How does a small protein grip a surface where greasy side chains sit among charged ones? Covering nonpolar groups is generally favorable, but burying a charge without a partner is costly. This site, on an AIG2-like family protein from Pirellulaceae, has both kinds, and the helical, 63-residue minibinder set against it has to accommodate the mixture.

Target sequence: MSTFDHFAYGSNLSTSRLRARCPSARPLGVGYVVGRQLRFHKQGVDGTGKADAFYTGEHTDILWGVIYRSALEEKPILDACESLGDGYQHATVEVRLADRVVSTFLYQAMPHRIDAALQPADWYHQHVIDGAREHALPSDYQQMIHRWGKAIYTS

Starting binder: DEELEEKRKAFWAKVKEGAKELFEKKGKPEEEIEASVKRIRELLFSEEFKKYLPEILEEAVDE

Backbone model:
């Protein structure tokens, strides 16, 4: 059976949520991509902000996520759900795992769907929080997700 | 129900087109492409998948 891998970093971090679209999806490992930042600036169908793997090129910027493997026949379903070519596009990335680097793809926002004024809906933001917790992403990264878009002050 | 069925058919049209492109690029023979497309359609029109469709359609552009 043929398969495909992809790097999930937004609400698709939730395995149960991803399985609604890719029933065979299973996590292969936690990893990160250098030169990208998580942003919630992609315009969704409901007008709220959805996750993006925003390319910055800065070596200090890190995007954490999970590589999932799914049956190849499910890829057209996932592509359609991500509105490939309209909402998102594929981008090839190098994912750093604990013991190796692998090449795979992620869904990045189409440039014309980016709007910096957007905020994620609470229900969507919660899926990202839950997915990051499910896979034990670094605690400081989970905190950043939880507080996204809020001013943080230390006195 | 009728609006959901129309949305499912429209979603299927997108999936079918993408599946044909994918499998043609993978070099599958036409007979294998048609078999794969049929299995994908059976999945999308199953009672089990129908339970997920409202969520998918509300969030169809969401990584």
């Amino acid at each position: 059976m043929s398969t495909f891998d992809h790097f999930a970093y937004g609400s698709n971090l939730s395995t149960s949520r991803l399985r609604a679209r890719c029933p065979s999806a299973r996590p292969l490992g936690v990893g990160y991509v250098v030169g990208r930042q998580l942003r919630f600036h992609k315009q969704g169908v409901d007008g709220t902000g959805k996750a993006d793997a925003f390319y910055t090129g800065e070596h200090t910027d890190i995007l954490w996520g999970v590589i999932y493997r799914s049956a190849l026949e499910e890829k057209p379903i996932l592509d359609a759900c991500e509105s490939l070519g309209d909402g998102y596009q594929h981008a090839t990335v190098e994912v750093r795992l604990a013991d190796r680097v692998v090449s795979t793809f992620l869904y990045q926002a189409m440039p014309h769907r980016i709007d910096a004024a957007l905020q994620p809906a609470d229900w969507y933001h919660q899926h990202v929080i839950d997915g990051a917790r499910e896979h034990a992403l670094p605690s400081d990264y989970q905190q950043m997700i939880h507080r996204w878009g809020k001013a943080i002050y230390t006195s | 129900d009728e609006e959901l069925e129309e949305k499912r058919k429209a979603f299927w049209a997108k999936v079918k087109e993408g599946a044909k492109e994918l499998f043609e690029k993978k070099g599958k023979p036409e007979e294998e492409i048609e078999a794969s497309v049929k299995r994908i359609r059976e999945l999308l029109f199953s009672e089990e998948f129908k339970k997920y469709l409202p969520e998918i359609l509300e969030e169809a552009v969401d990584e």

All structures and outcomes here are computed, with a model judging each interface, and none is measured. Each trial makes one or more swaps in the parent, meaning the best binder so far.

## Trial 1: A19G

How much does one methyl group matter? In the binder's first helix, A19 rests against the target's P76, and A19G removes its side chain. The variant ranks far lower. Glycine only grazes the target's E73 and P76, so the swap probably costs a snug contact, and it may loosen the helix too.

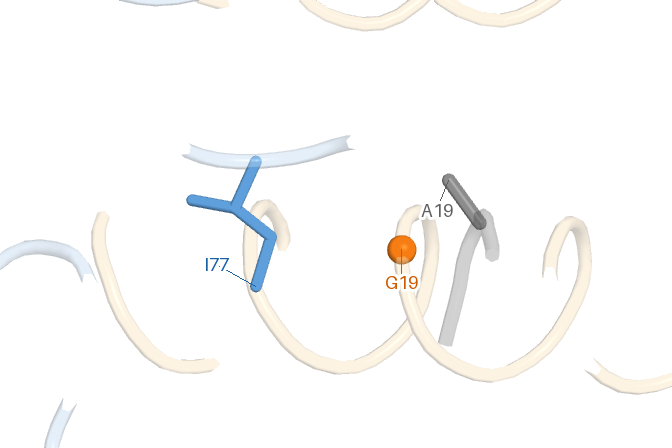
A19G near target I77, with the old binder laid onto the new pose; close-ups show old side chains in gray, new ones in orange and target residues in blue. Dashes in these pictures mark polar contacts in a single prediction; some don't hold up in repeat predictions, and the text doesn't count them.

## Trial 2: L43V

Can the second helix take a shorter side chain? L43V trims a leucine that lies against the target's I77. The ranking hardly moves, and the parent stays. Valine still reaches I77 and also meets the target's P23, which suggests that either nonpolar residue can serve here.

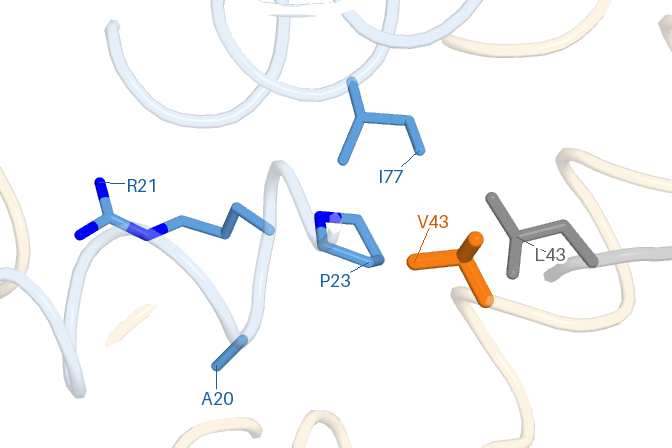
L43V with target A20, R21, P23 and I77.

## Trial 3: E63N

Does the binder's tail need its terminal glutamate? E63N neutralizes a side chain that lies against the target's Y9, N12 and Y88, in a residue that also hydrogen-bonds through its backbone. The modelled interface is essentially unchanged. Asparagine keeps the backbone bonds to the target's S11, E82 and Y124, so the side-chain charge appears dispensable.

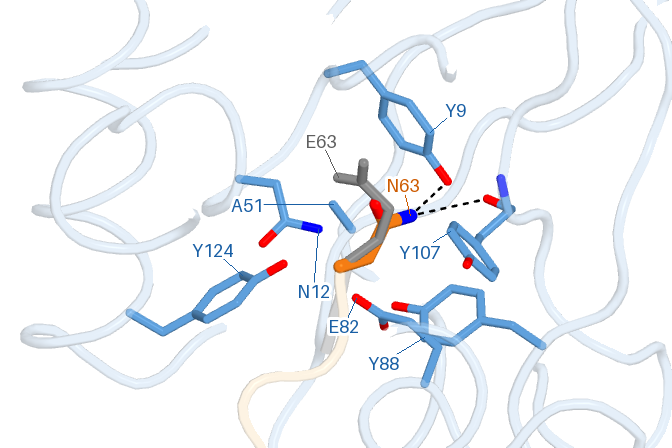
E63N with target Y9, N12, E82, Y88, Y107 and Y124.

## Trial 4: F11S

What happens when a ring gives way to a hydroxyl? F11S replaces the first-helix phenylalanine that covers the target's A80 and C81. The modelled interface deteriorates sharply, and the binder can no longer be placed with confidence. Serine is probably too small and polar to cover that patch.

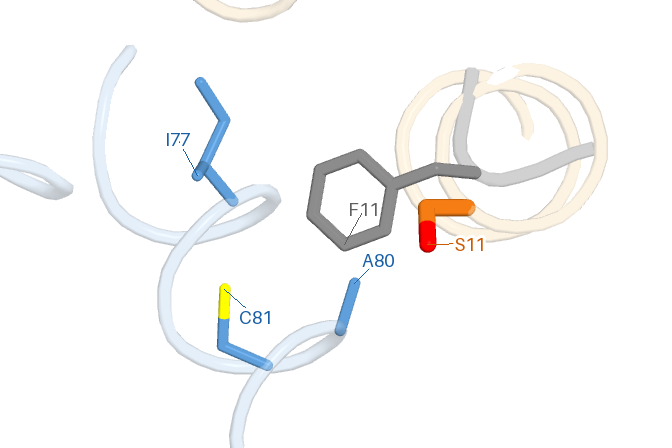
F11S with target I77, A80 and C81.

## Trial 5: E63D

Does the length of the terminal acid matter? E63D keeps the charge but shortens the side chain lying by the target's Y9 and Y88. This variant ranks about level with the parent, which is retained. Aspartate leaves the old contacts, forms a salt bridge with the target's K42 and touches its K50. The tail seems to have several comparable resting places.

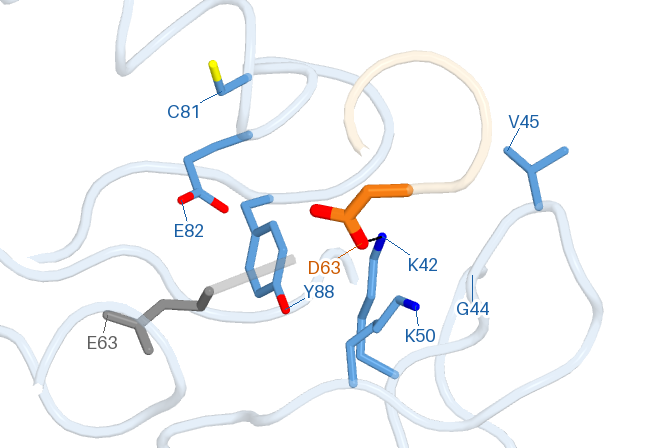
E63D with target K42, V45, K50, E82 and Y88, the old binder laid onto the new pose.

## Trial 6: V61G

What does a glycine do where the third helix runs into the tail? V61G removes a side chain touching the target's S83, at a residue whose backbone bonds to the target's C81. The modelled interface improves, and this becomes the parent. Glycine keeps the C81 bond and adds a backbone hydrogen bond to the target's K42, perhaps by adopting a turn that branched valine resists.

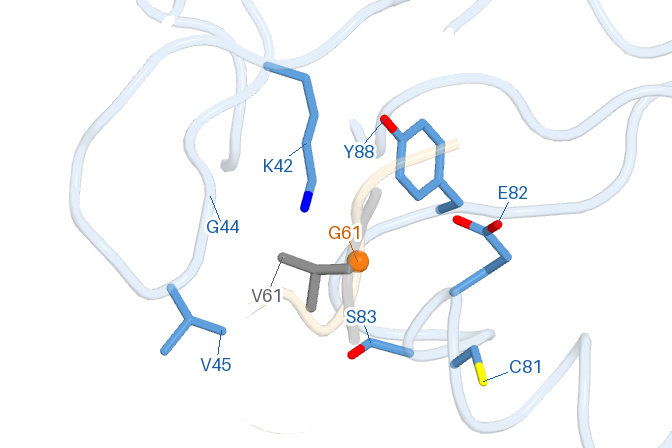
V61G with target K42, V45, C81, E82 and S83.

## Trial 7: F23V

Can a compact nonpolar residue stand in for an aromatic one? F23V alters the first helix where it leans on the target's L72 and E73. The variant ranks much lower, with no dependable binding arrangement. Valine likely lacks the reach of the ring, and it is also less comfortable in a helix.

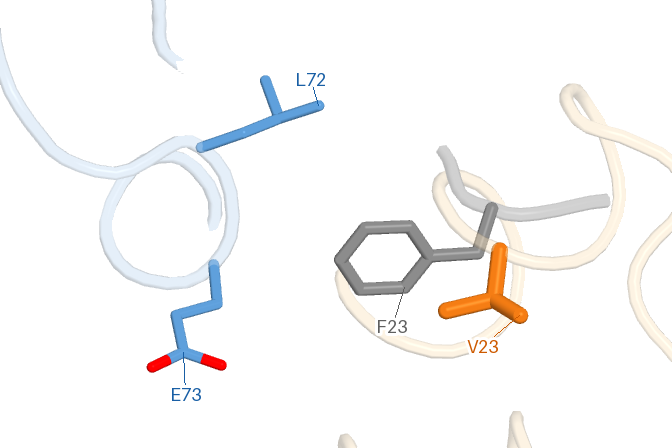
F23V with target L72 and E73.

## Trial 8: R39G and I56Y

What comes of shrinking one residue while enlarging another? R39G removes the second helix's salt bridge to the target's E73, while I56Y puts a ring where the third helix touches the target's R21. Together they rank far lower, leaving the binder's position uncertain. A lost charge pair, a weakened helix or crowding by tyrosine could each be responsible.

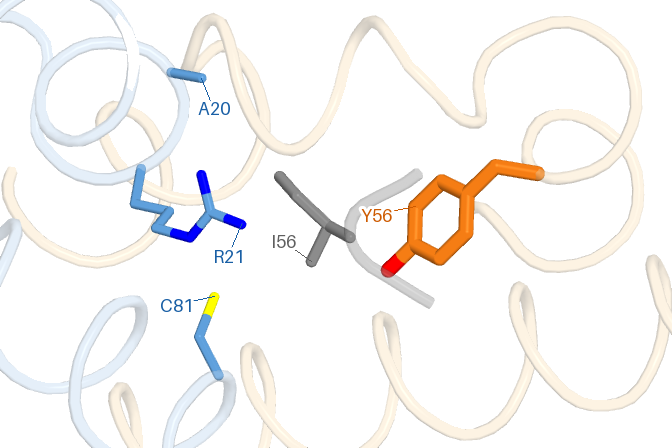
I56Y with target A20, R21 and C81, the variant laid onto the earlier design's pose.

## Trial 9: L22H, E59R and E63R

How does the site respond to more positive charge? E59R reverses an acid paired with the target's R17 and R21, and E63R reverses the one beside its Y9 and Y88. L22H changes a leucine resting on the target's L72 and P76.

The modelled interface deteriorates badly. The binder shifts, and its V15 loses the target's P76 and I77. Although the new R59 pairs with the target's E82, it also sits near the target's R17. That repulsion is a plausible contributor, but no swap is isolated.

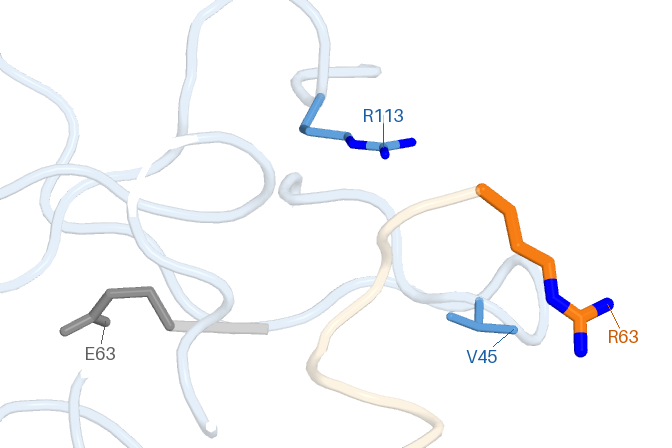
E63R with target V45 and R113, the old binder laid onto the new pose.

## Trial 10: F23K, I40R and D62G

Can basic residues take over beside a target acid? F23K and I40R replace side chains that touch the target's E73, along with its L72 and I77 respectively. D62G removes a tail aspartate paired with the target's R17 and R21. The combination ranks far below the parent and yields no trustworthy pose. Putting charges into nonpolar packing is a likely cause, though the tail swap may share the blame.

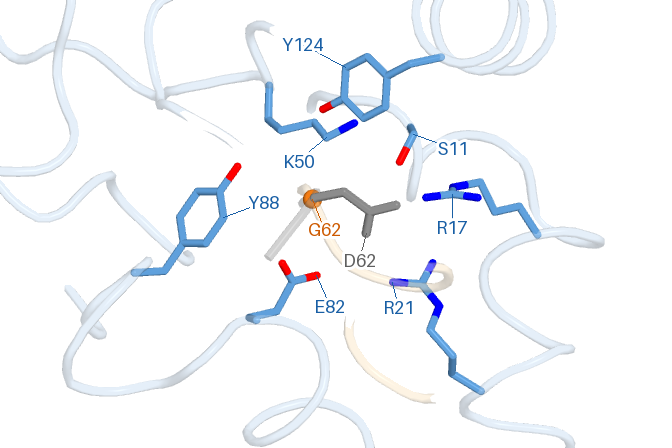
D62G with target S11, R17, R21, K50, E82 and Y124.

## Trial 11: K14R, L22Y and L43K

Will the binder's first two helices accept larger polar groups? K14R changes a lysine skimming the target's A80 and S83, L22Y a leucine on its L72 and P76, and L43K a leucine on its P23 and I77.

This set ranks lower. Arginine still only skims, and tyrosine keeps the old contacts while adding the target's K75. Lysine abandons I77 to pair with the target's E74, possibly a poor trade, although the swaps cannot be judged separately.

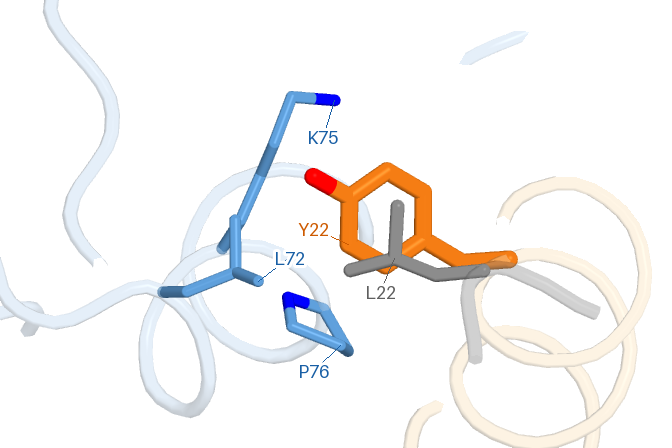
L22Y with target L72, K75 and P76.

## Trial 12: F11Q, F23Y and R39Y

Could hydrogen-bonding side chains serve instead of the existing ones? F11Q replaces the ring over the target's A80 and C81, F23Y adds a hydroxyl by its L72 and E73, and R39Y replaces the salt bridge to E73. The modelled interface deteriorates steeply, and no pose is reliable. Losing F11 might suffice, given the earlier serine result, so this says little about either tyrosine.

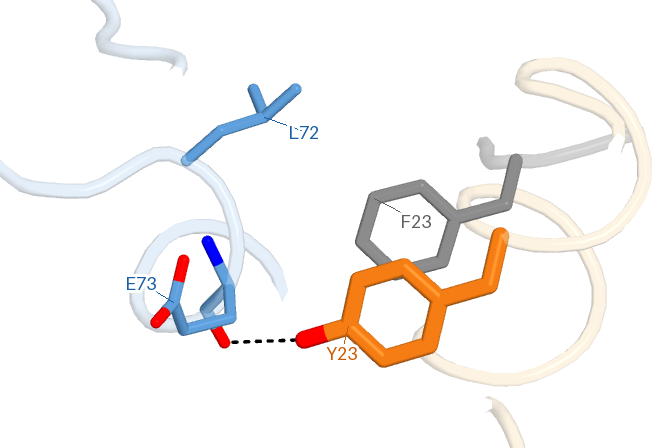
F23Y with target L72 and E73.

## Trial 13: E63V

Can the chain end in a nonpolar residue? E63V replaces the glutamate against the target's Y9 and Y88. The ranking holds steady, and the swap is not kept. Valine touches both tyrosines and retains most of the backbone bonding, further suggesting that this position asks little of its side chain.

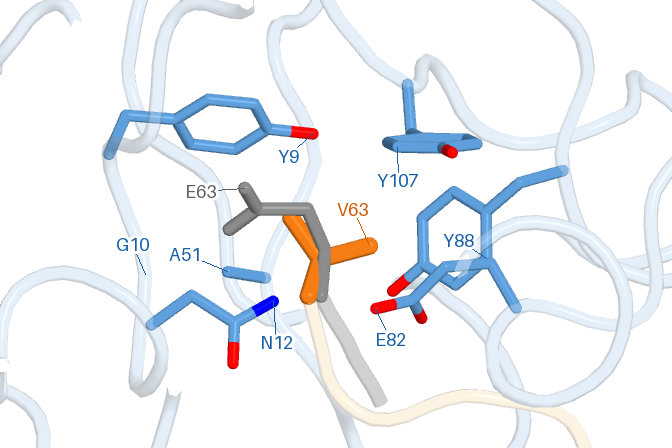
E63V with target Y9, G10, N12, E82, Y88 and Y107.

## Trial 14: F11S

Does the glycine in the tail change how F11S fares? The same ring is removed from the target's A80 and C81, now in the V61G parent. Again the variant ranks far lower and has no convincing pose. The altered tail apparently cannot make up for an uncovered patch.

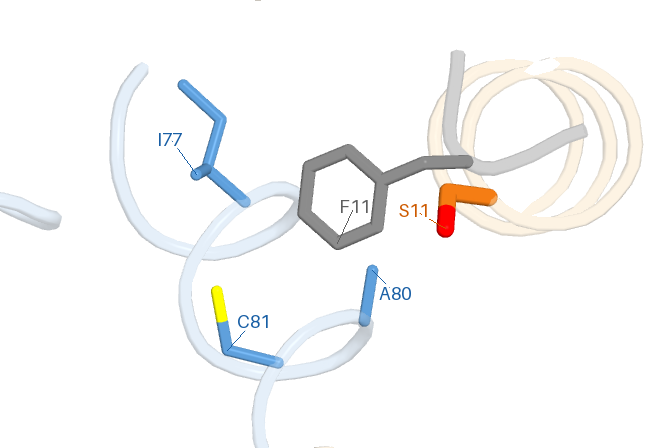
F11S with target I77, A80 and C81.

## Trial 15: I40L

Are two isomers interchangeable? I40L moves the branch point of a second-helix side chain that meets the target's E73 and I77. The modelled interface deteriorates. Leucine keeps I77 but trades E73 for the target's P76, and the binder's F23 loses the target's L72. Shape, as well as greasiness, seems to count in this cluster.

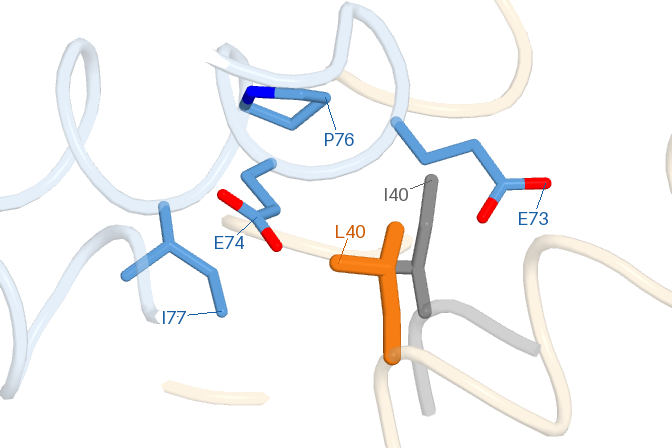
I40L with target E73, E74, P76 and I77.

## Trial 16: I56V and D62F

What follows from a shorter side chain in the third helix and a ring in the tail? I56V trims the residue touching the target's R21, and D62F replaces the aspartate paired with its R17 and R21. The pair ranks higher and is carried forward.

The binder shifts, with valine meeting the target's C81 and phenylalanine only brushing its V45. The binder's E55 gains a salt bridge to R21. Repositioning may be the benefit, but the contacts offer no clear explanation, and neither swap can claim it alone.

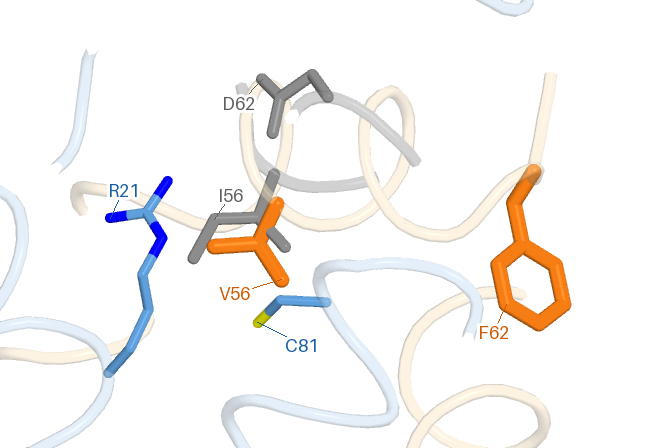
D62F and I56V with target R21 and C81, the old binder laid onto the new pose.

## Trial 17: K14R, V56I and E63V

How do familiar residues behave in this parent? K14R changes the lysine skimming the target's A80 and S83, V56I restores isoleucine where valine meets its C81, and E63V replaces a glutamate now just brushing its V45.

The modelled interface improves, making this the new parent. Arginine settles onto A80, isoleucine returns to the target's R21, and the terminal valine has no lasting contact. The binder's S36 also regains a hydrogen bond to the target's E73. Closer helix packing may help, though the credit cannot be divided.

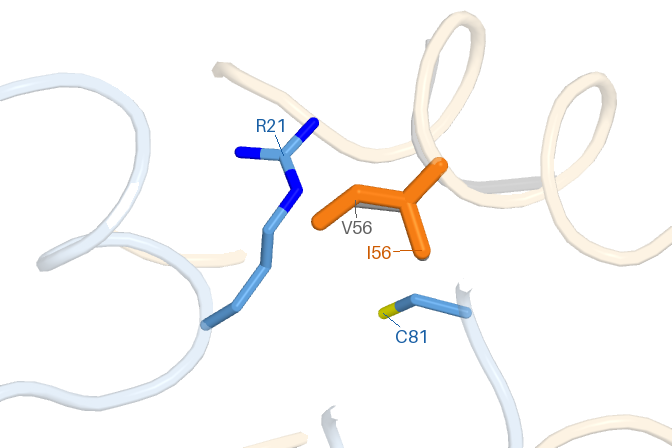
V56I with target R21 and C81.

## Trial 18: K26N and A60G

What if two helical residues are shortened? K26N changes a lysine lying on the target's L72. A60G changes an alanine that touches the target's C81 and makes backbone bonds to its C81 and S83.

The variant ranks far lower. The binder shifts, asparagine scarcely reaches L72, and glycine exchanges the old contacts for a backbone bond to the target's K42. Lost packing at either position, or a frayed third helix, could explain the drop.

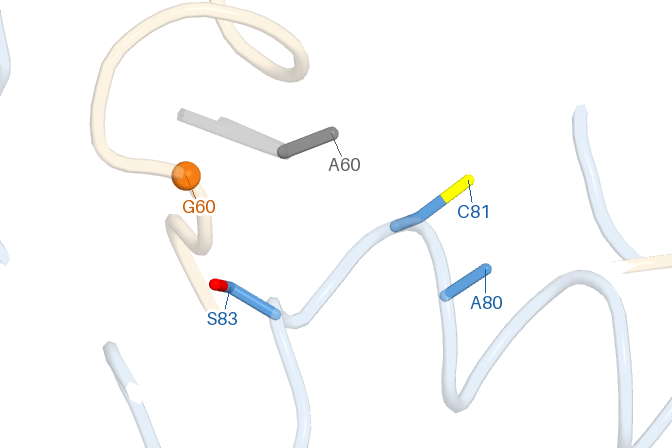
A60G with target A80, C81 and S83.

## What this target wants

The best design comes from trial 17 and carries K14R, V61G, D62F and E63V. It ranks far higher than the start, with a confidently predicted interface.

Final binder: DEELEEKRKAFWARVKEGAKELFEKKGKPEEEIEASVKRIRELLFSEEFKKYLPEILEEAGFV

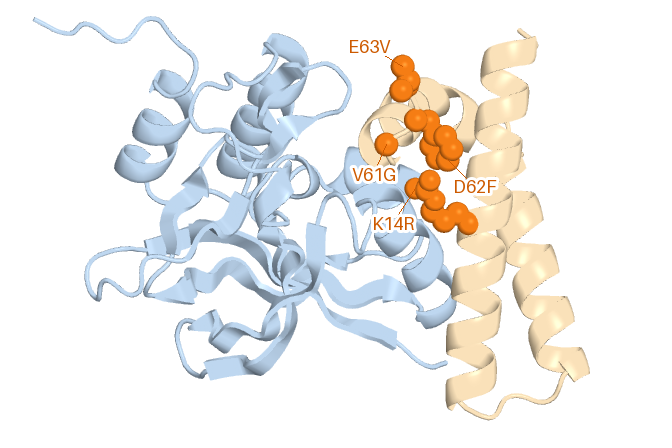
The final complex, with the target pale blue, the binder pale orange and side chains that differ from the start as orange spheres.

The predictions favor close nonpolar packing along the target's L72, P76, I77, A80 and C81. Single swaps support keeping the binder's rings at F11 and F23, the small methyl of A19 and the particular shape of I40. Its V15, L22 and L44 fill out that surface, and position 43 accepts leucine or valine.

Around this core, the favored model pairs the binder's R39 with the target's E73, and the binder's E55 and E59 with the target's R17 and R21. The binder's K26 and A60 look worth keeping too, although evidence for these positions comes only from contacts and combined swaps.

In the tail, the predictions favor glycine at 61 and tolerate varied side chains at 63. They argue against shrinking the core residues, placing glycine at 19 and, less directly, putting charges into the nonpolar cluster or a positive side chain opposite the target's arginines.